# Shaping a helical minibinder against the cfr1 BRCT domain

An isoleucine in a surface loop was the landmark of this site on the BRCT domain of cfr1, a cell fusion protein from Schizosaccharomyces pombe. The starting design, a 71-residue minibinder, met it with side chains from two helices. All structures and binding outcomes described here came from computational prediction, and none was measured.

Target sequence: LRMIDLTGIQVCVGNMVPNEMEALQKCIERIHARPIQTSVRIDTTHFICSSTGGPEYEKAKAANIPILGLDYLLKCESEGRLVNVSGFYI

Starting binder sequence: MPSPEDQRIIRIIRIIIRILQRMLRRLERAYEEYEEQGGEEDEEAWILYMQIRNIIRFPIDFLRDIDYRLQ

Folding the sequences together gives this model.
């Protein structure tokens, strides 16, 4: 069992529909990841959004932070590991 | 149980990951020193550092997924 690999996840959230935002918060709590950020920082590992756009989206894009849908984190949780980001880009 | 050929591939993958992780740590250390020397307000350097760091992390994550799939 290797669930601890997920505690290093540091999400910054972008444009999120309310249902997905609720699911994201619950997923973060279940995997014991760090609290969700609203601004991109040096320790941001992933940017999660429902749709593109906004200043923090542009900052994440400029910084080569992977920009992904919520399904990425759900997949990581389901498998208990950090999975490849391919196929989850927004 | 991986085949003998898959075991060889796994060994090579793990060597490559170790090399990339060393590069990443050296980059992180260099950026920390730049910040300590008064570079903390340099947004262009921050973005460049993040770009390079994430370029190095992508192949590490990719190779870890292959390692997992070969088990």
């Amino acid at each position: 069992l290797r669930m601890i690999d997920l505690t290093g996840i540091q999400v910054c959230v972008g444009n999120m529909v309310p249902n997905e935002m609720e699911a994201l918060q619950k997923c973060i709590e279940r995997i014991h990841a760090r609290p969700i950020q609203t601004s991109v920082r040096i320790d941001t590992t992933h940017f999660i959004c429902s749709s593109t756009g906004g200043p923090e989206y542009e900052k994440a894009k400029a910084a080569n932070i992977p920009i992904l849908g919520l399904d990425y984190l759900l997949k990581c949780e389901s498998e208990g590991r950090l999975v490849n980001v391919s196929g989850f880009y927004i | 149980m991986p085949s003998p050929e898959d075991q060889r591939i796994i060994r090579i993958i793990r060597i490559i990951i170790r090399i990339l992780q060393r590069m990443l740590r050296r980059l992180e250390r260099a950026y920390e020193e730049y910040e300590e020397q008064g570079g903390e307000e340099d947004e262009e350097a921050w973005i460049l550092y993040m770009q390079i760091r994430n370029i190095i992390r992508f192949p590490i994550d990719f190779l870890r997924d292959i390692d997992y799939r070969l088990q």

That isoleucine, target I42, lay against binder Y31, W46, Y49 and M50. The binder's second helix continued past target A62, A63 and N64 toward target R81. Each design carried one or more binder substitutions and was compared with its parent, the best design up to that point.

## The second helix and outlying positions

The first design combined Q51→H, F62→Y and D65→L. Binder Q51 had hydrogen-bonded to the backbone of target A62 and rested against A63 and N64. Binder F62 had grazed target N84, while D65 had touched it and formed a salt bridge with target R81. The design scored far below the parent, with no reliable placement on the target. Losing the polar interactions may have been responsible, but no single substitution could be blamed.

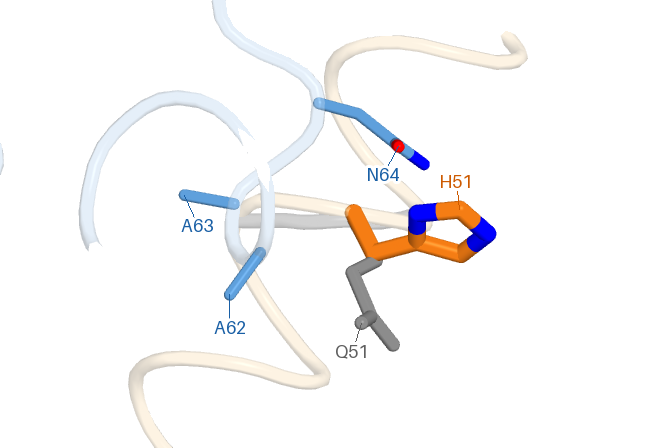
Q51→H laid onto the parent's pose, with the old side chain gray, the new one orange and target A62, A63 and N64 blue. Here and below, any dashes link polar atoms that lie close in one sampled model; the text follows the consensus of the predictions, so the two can differ.

R64→N replaced a binder arginine that had no persistent target contact. The modelled interaction was essentially unchanged, and the parent stayed. The asparagine found no lasting partner either.

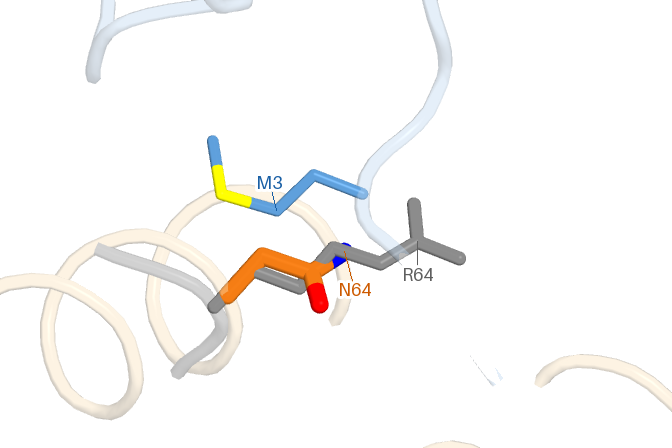
Binder R64→N near target M3.

Q51→I, made alone, changed the glutamine that bonded to the backbone of target A62. The modelled interaction became much weaker, and no dependable pose emerged. An isoleucine side chain cannot form hydrogen bonds and branches close to the main chain, so glutamine's reach and amide probably both suited this spot.

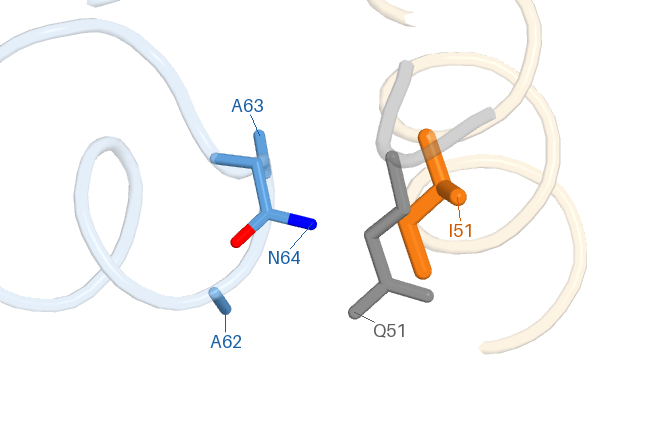
Q51→I beside target A62, A63 and N64.

Near the start of the first helix, P4→E exchanged a proline that lay outside the interface. This design scored level with the parent and was not kept. The glutamate likewise made no regular contact.

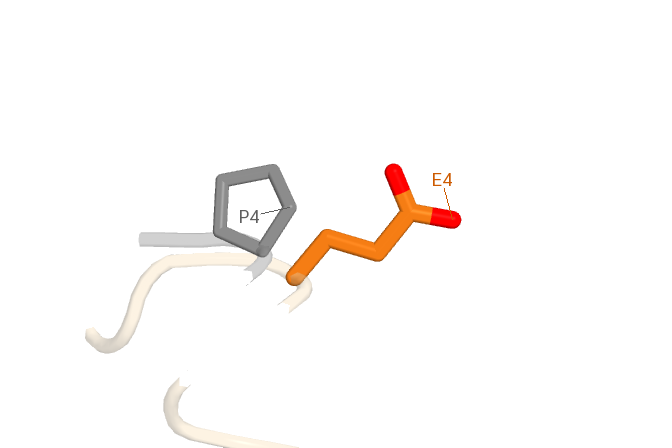
P4→E, with no target residue close enough to draw.

## Around the target's I42 loop

R57→L altered a second-helix arginine that only brushed target T45. The design scored above the parent and took its place. Leucine had no stable target contact, and binder N54 lost its hydrogen bond to the backbone of target N64, so the contacts did not explain the gain.

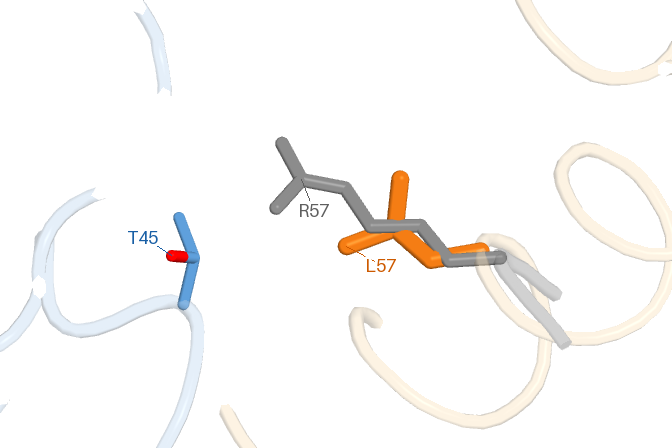
R57→L next to target T45.

With L57 carried forward, I47→N put a polar amide where isoleucine had leaned on target A62. A much weaker modelled interaction followed, without a well-defined binding position. An alanine's methyl group offers no hydrogen-bonding partner, which may explain why the nonpolar neighbour suited it better.

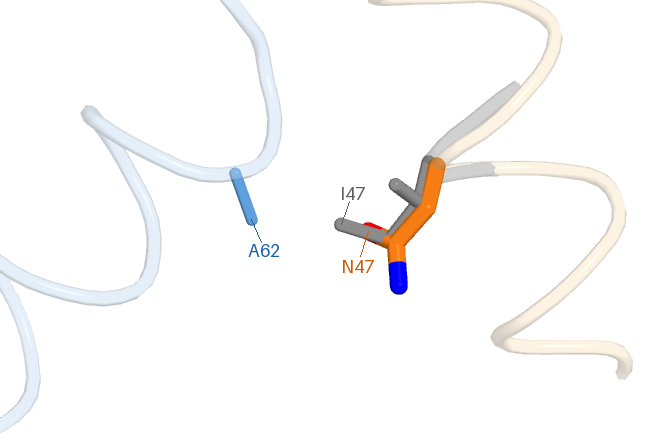
I47→N laid onto the parent's pose, beside target A62.

Y49→L, R53→E and F62→M came together. In this parent, binder Y49 sat against target I42, binder R53 lightly touched target I42, D43 and T44, and binder F62 skimmed target N84. The combination scored far below the parent and could not be placed with confidence. Glutamate near the acidic target D43 was one plausible cause, and loss of the ring against I42 was another.

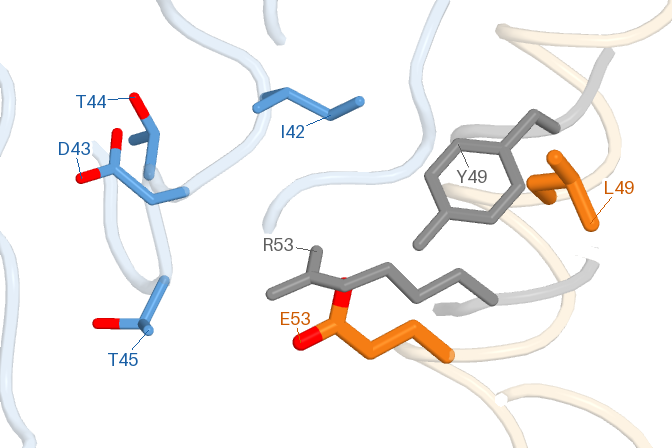
R53→E and Y49→L laid onto the parent's pose, with target I42, D43, T44 and T45.

M50→N changed the methionine nestled among target I42, A63 and I65. The modelled interaction weakened sharply, leaving the pose uncertain. Asparagine was probably too short and polar for this hydrophobic patch, since burying an amide without partners costs its hydrogen bonds to water.

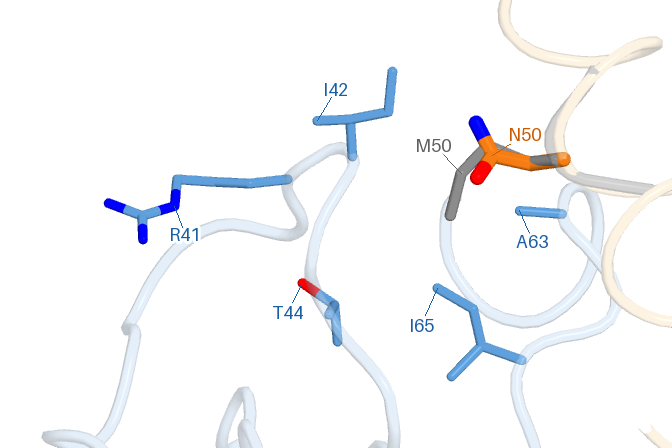
M50→N laid onto the parent's pose, among target I42, A63 and I65.

M50→I presented the same patch with a branched hydrocarbon. This design also scored far below the parent and lacked a trustworthy pose. Hydrophobicity alone was apparently insufficient: isoleucine's branch at the beta carbon may have crowded the interface or suited the helix poorly.

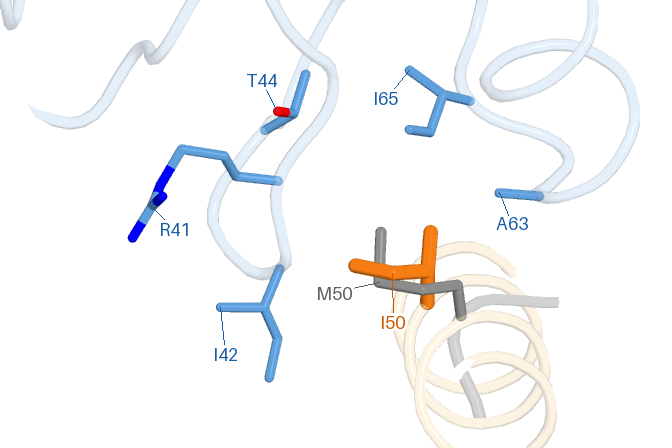
M50→I among target I42, A63 and I65.

W46→F reduced the aromatic side chain lying against target R41, I42 and K59. The modelled interaction grew stronger, and this design became the parent. Phenylalanine touched the same residues, so any advantage presumably lay in how the smaller ring fitted among them.

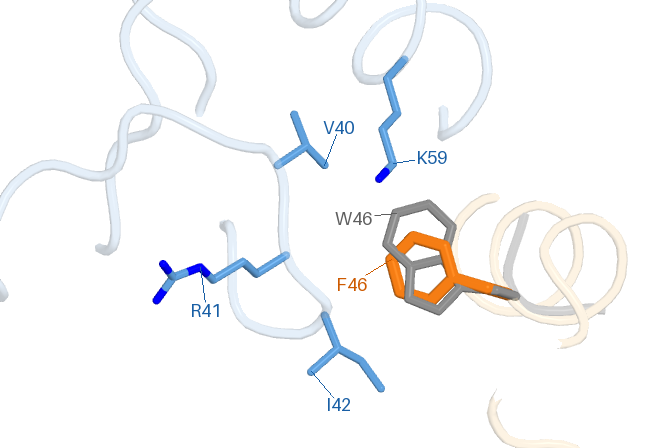
W46→F with target V40, R41, I42 and K59.

## From target N64 toward the domain's termini

The next design joined L48→A, F58→N and F62→Y. Binder L48 had no lasting contact, F58 grazed target V85 and Y89, and F62 grazed target N84. It scored far below the parent. Binder A48 remained out of contact, Y62 still brushed target N84, and the new N58 just reached target N64 and P66. Elsewhere, binder N54 gained contact with target I65, while binder F46 and Q51 lost target K59 and N64, respectively. Removing the F58 ring may have shifted the helix, although that substitution was not isolated.

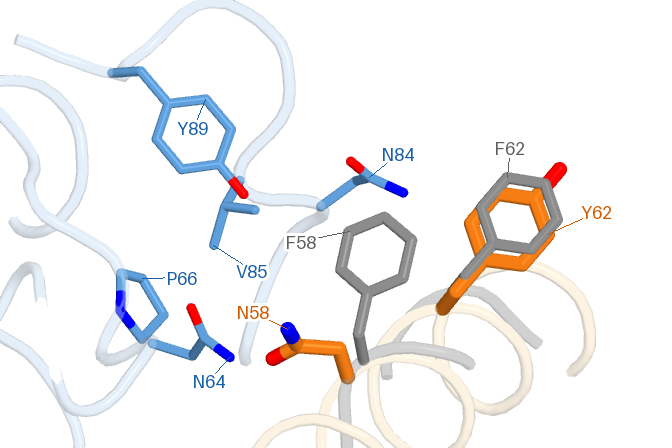
F58→N and F62→Y with target N64, P66, N84, V85 and Y89.

R64→N recurred on the current parent, where the arginine still lacked a consistent partner. The two scored about alike, and the parent was retained. The asparagine brushed target M3, and binder L57 met target R2. However, binder R53 approached that same positive residue and D65 lost contact with target N84, so small effects may have cancelled.

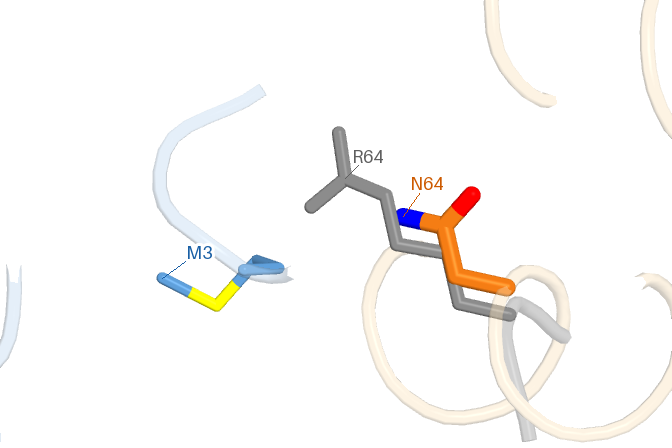
Binder R64→N alongside target M3.

I55→R, F62→Y and D65→T were then combined. Binder I55 and F62 had made glancing contacts with target N64 and N84, respectively, while D65 had paired with target R81 and touched N84. The modelled interaction became far weaker, with no settled pose. Threonine could not supply the salt bridge's negative charge, a possible cause that remained entangled with the other substitutions.

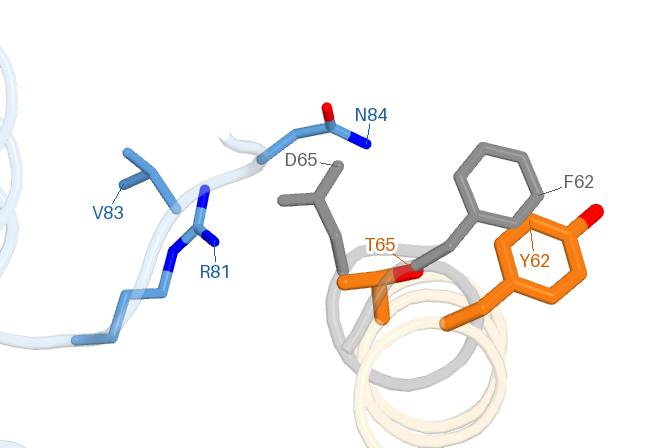
D65→T and F62→Y near target R81, V83 and N84.

Another design carried F46→I, N54→L and F62→G. Binder F46 had lain against target R41, I42 and K59. Binder N54 had bonded to the backbone of target A63 and touched N64, and binder F62 had skimmed target N84. The result scored far below the parent, and its placement was unreliable. Lost aromatic packing, a lost hydrogen bond or glycine's loosening of the helix could each have contributed.

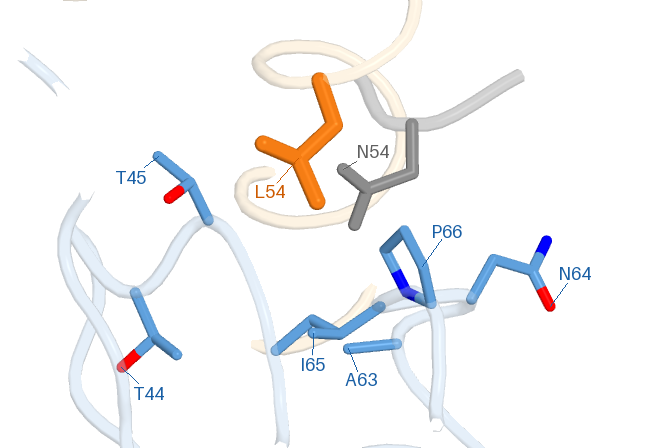
N54→L among target T44, T45, A63, N64, I65 and P66.

## The surface spanning target I42 and H46

E28→R, M50→L and D61→Y involved both helices. Binder E28 and D61 had no regular contacts, whereas M50 sat among target I42, A63 and I65. Together they strengthened the modelled interaction, and all three passed into the new parent.

Binder R28 grazed target I42 and D43, L50 kept contact with target I42 and A63, and Y61 lay against target H46 and L82. Binder F46 traded target K59 for V40, and L57 met target T45. Binder Q51 and N54 stopped packing against target N64, though N54 regained its hydrogen bond to that backbone. The tyrosine may have widened the interface while leucine preserved its hydrophobic centre, but the credit belonged to the set.

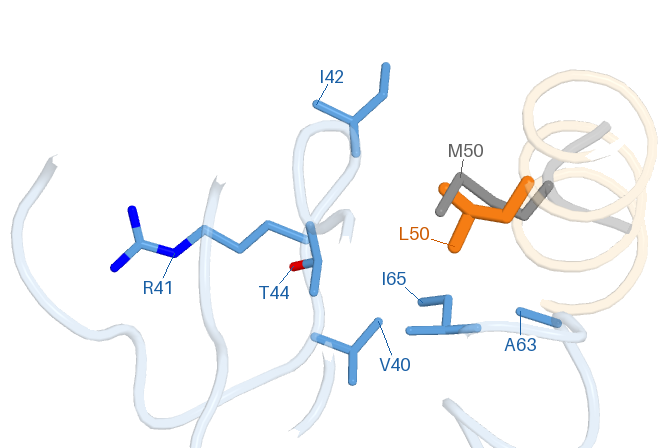
M50→L with target V40, I42, A63 and I65.

E36→R reversed a charge on the first helix, at a position without sustained target contact. The modelled interaction held steady, and the substitution was not adopted. Arginine also stayed clear of the target, which probably explained the indifference.

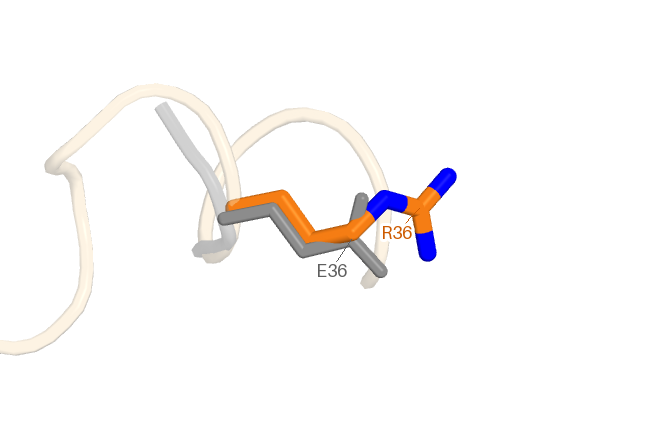
E36→R, with no target residue near enough to show.

F58→L replaced a ring that now rested on target H46 and P66. This design scored far below the parent. Leucine made only faint contact with P66 and no longer reached H46, suggesting that a broad, flat side chain was needed to span the histidine and proline rings.

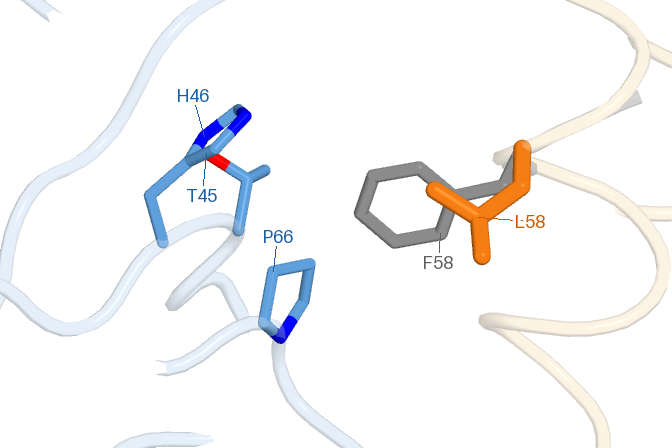
F58→L beside target T45, H46 and P66.

F46→W restored the starting tryptophan where phenylalanine touched target V40, R41 and I42. The modelled interaction weakened greatly, and no convincing pose remained. Both comparisons thus favored phenylalanine. Because tryptophan had been accommodated in earlier designs, the intervening substitutions may have left it less room.

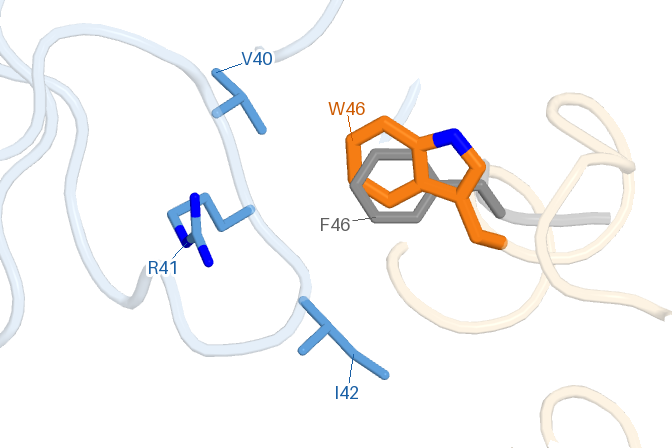
F46→W against target V40, R41 and I42.

L50→M, L57→R and F58→N paired two reversions with a polar replacement. Binder L50 had contacted target I42 and A63, L57 had touched target T45, and F58 had covered target H46 and P66. The design fell far below the parent and had no reliable pose. The earlier single substitutions at 57 and 58 made both positions suspects, without separating their effects here.

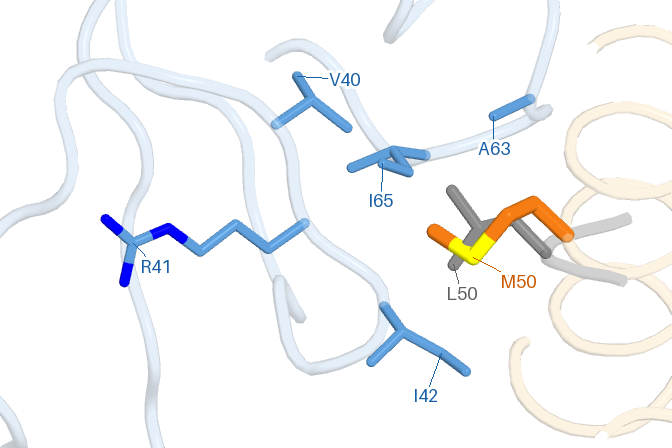
L50→M among target V40, R41, I42, A63 and I65.

## The interface as a whole

The best design overall carried E28→R, W46→F, M50→L, R57→L and D61→Y. It scored far above the starting design, and its interface was predicted with confidence.

Final binder sequence: MPSPEDQRIIRIIRIIIRILQRMLRRLRRAYEEYEEQGGEEDEEAFILYLQIRNIILFPIYFLRDIDYRLQ

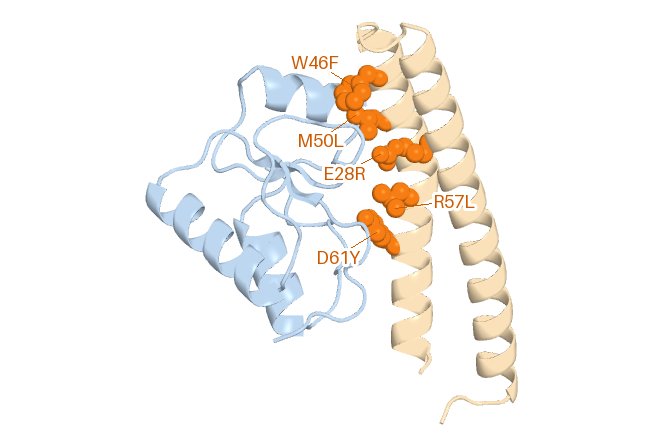
The final complex, with the target pale blue, the binder pale orange and side chains that differ from the start as orange spheres.

The predictions favored a closely fitted nonpolar cover over target I42 and the nearby A62 and A63, supplied by binder Y31, F46, I47, Y49 and L50. Position 46 preferred phenylalanine to tryptophan, and 47 preferred isoleucine to asparagine. Position 50 accommodated methionine or leucine, but neither asparagine nor isoleucine.

Beside that cover, the favored binder offered polar side chains to the target's backbone: Q51 to target A62, R53 to target T44, and N54 to target A63 and N64. Only Q51 was tested alone. Farther along, leucine was preferred to arginine at binder 57, and the aromatic F58 and Y61 covered target H46, P66 and L82. Binder D65 and Y68 engaged target R81. Binder R64 formed a salt bridge with target D5, although it had been replaceable in earlier parents that lacked this contact.

The predictions argued against putting short polar residues on the hydrophobic patch, removing the ring at 58 or replacing the amide at 51 with a hydrocarbon. On the less direct evidence of combined substitutions, they also favored keeping binder R53, N54 and the negative charge of D65.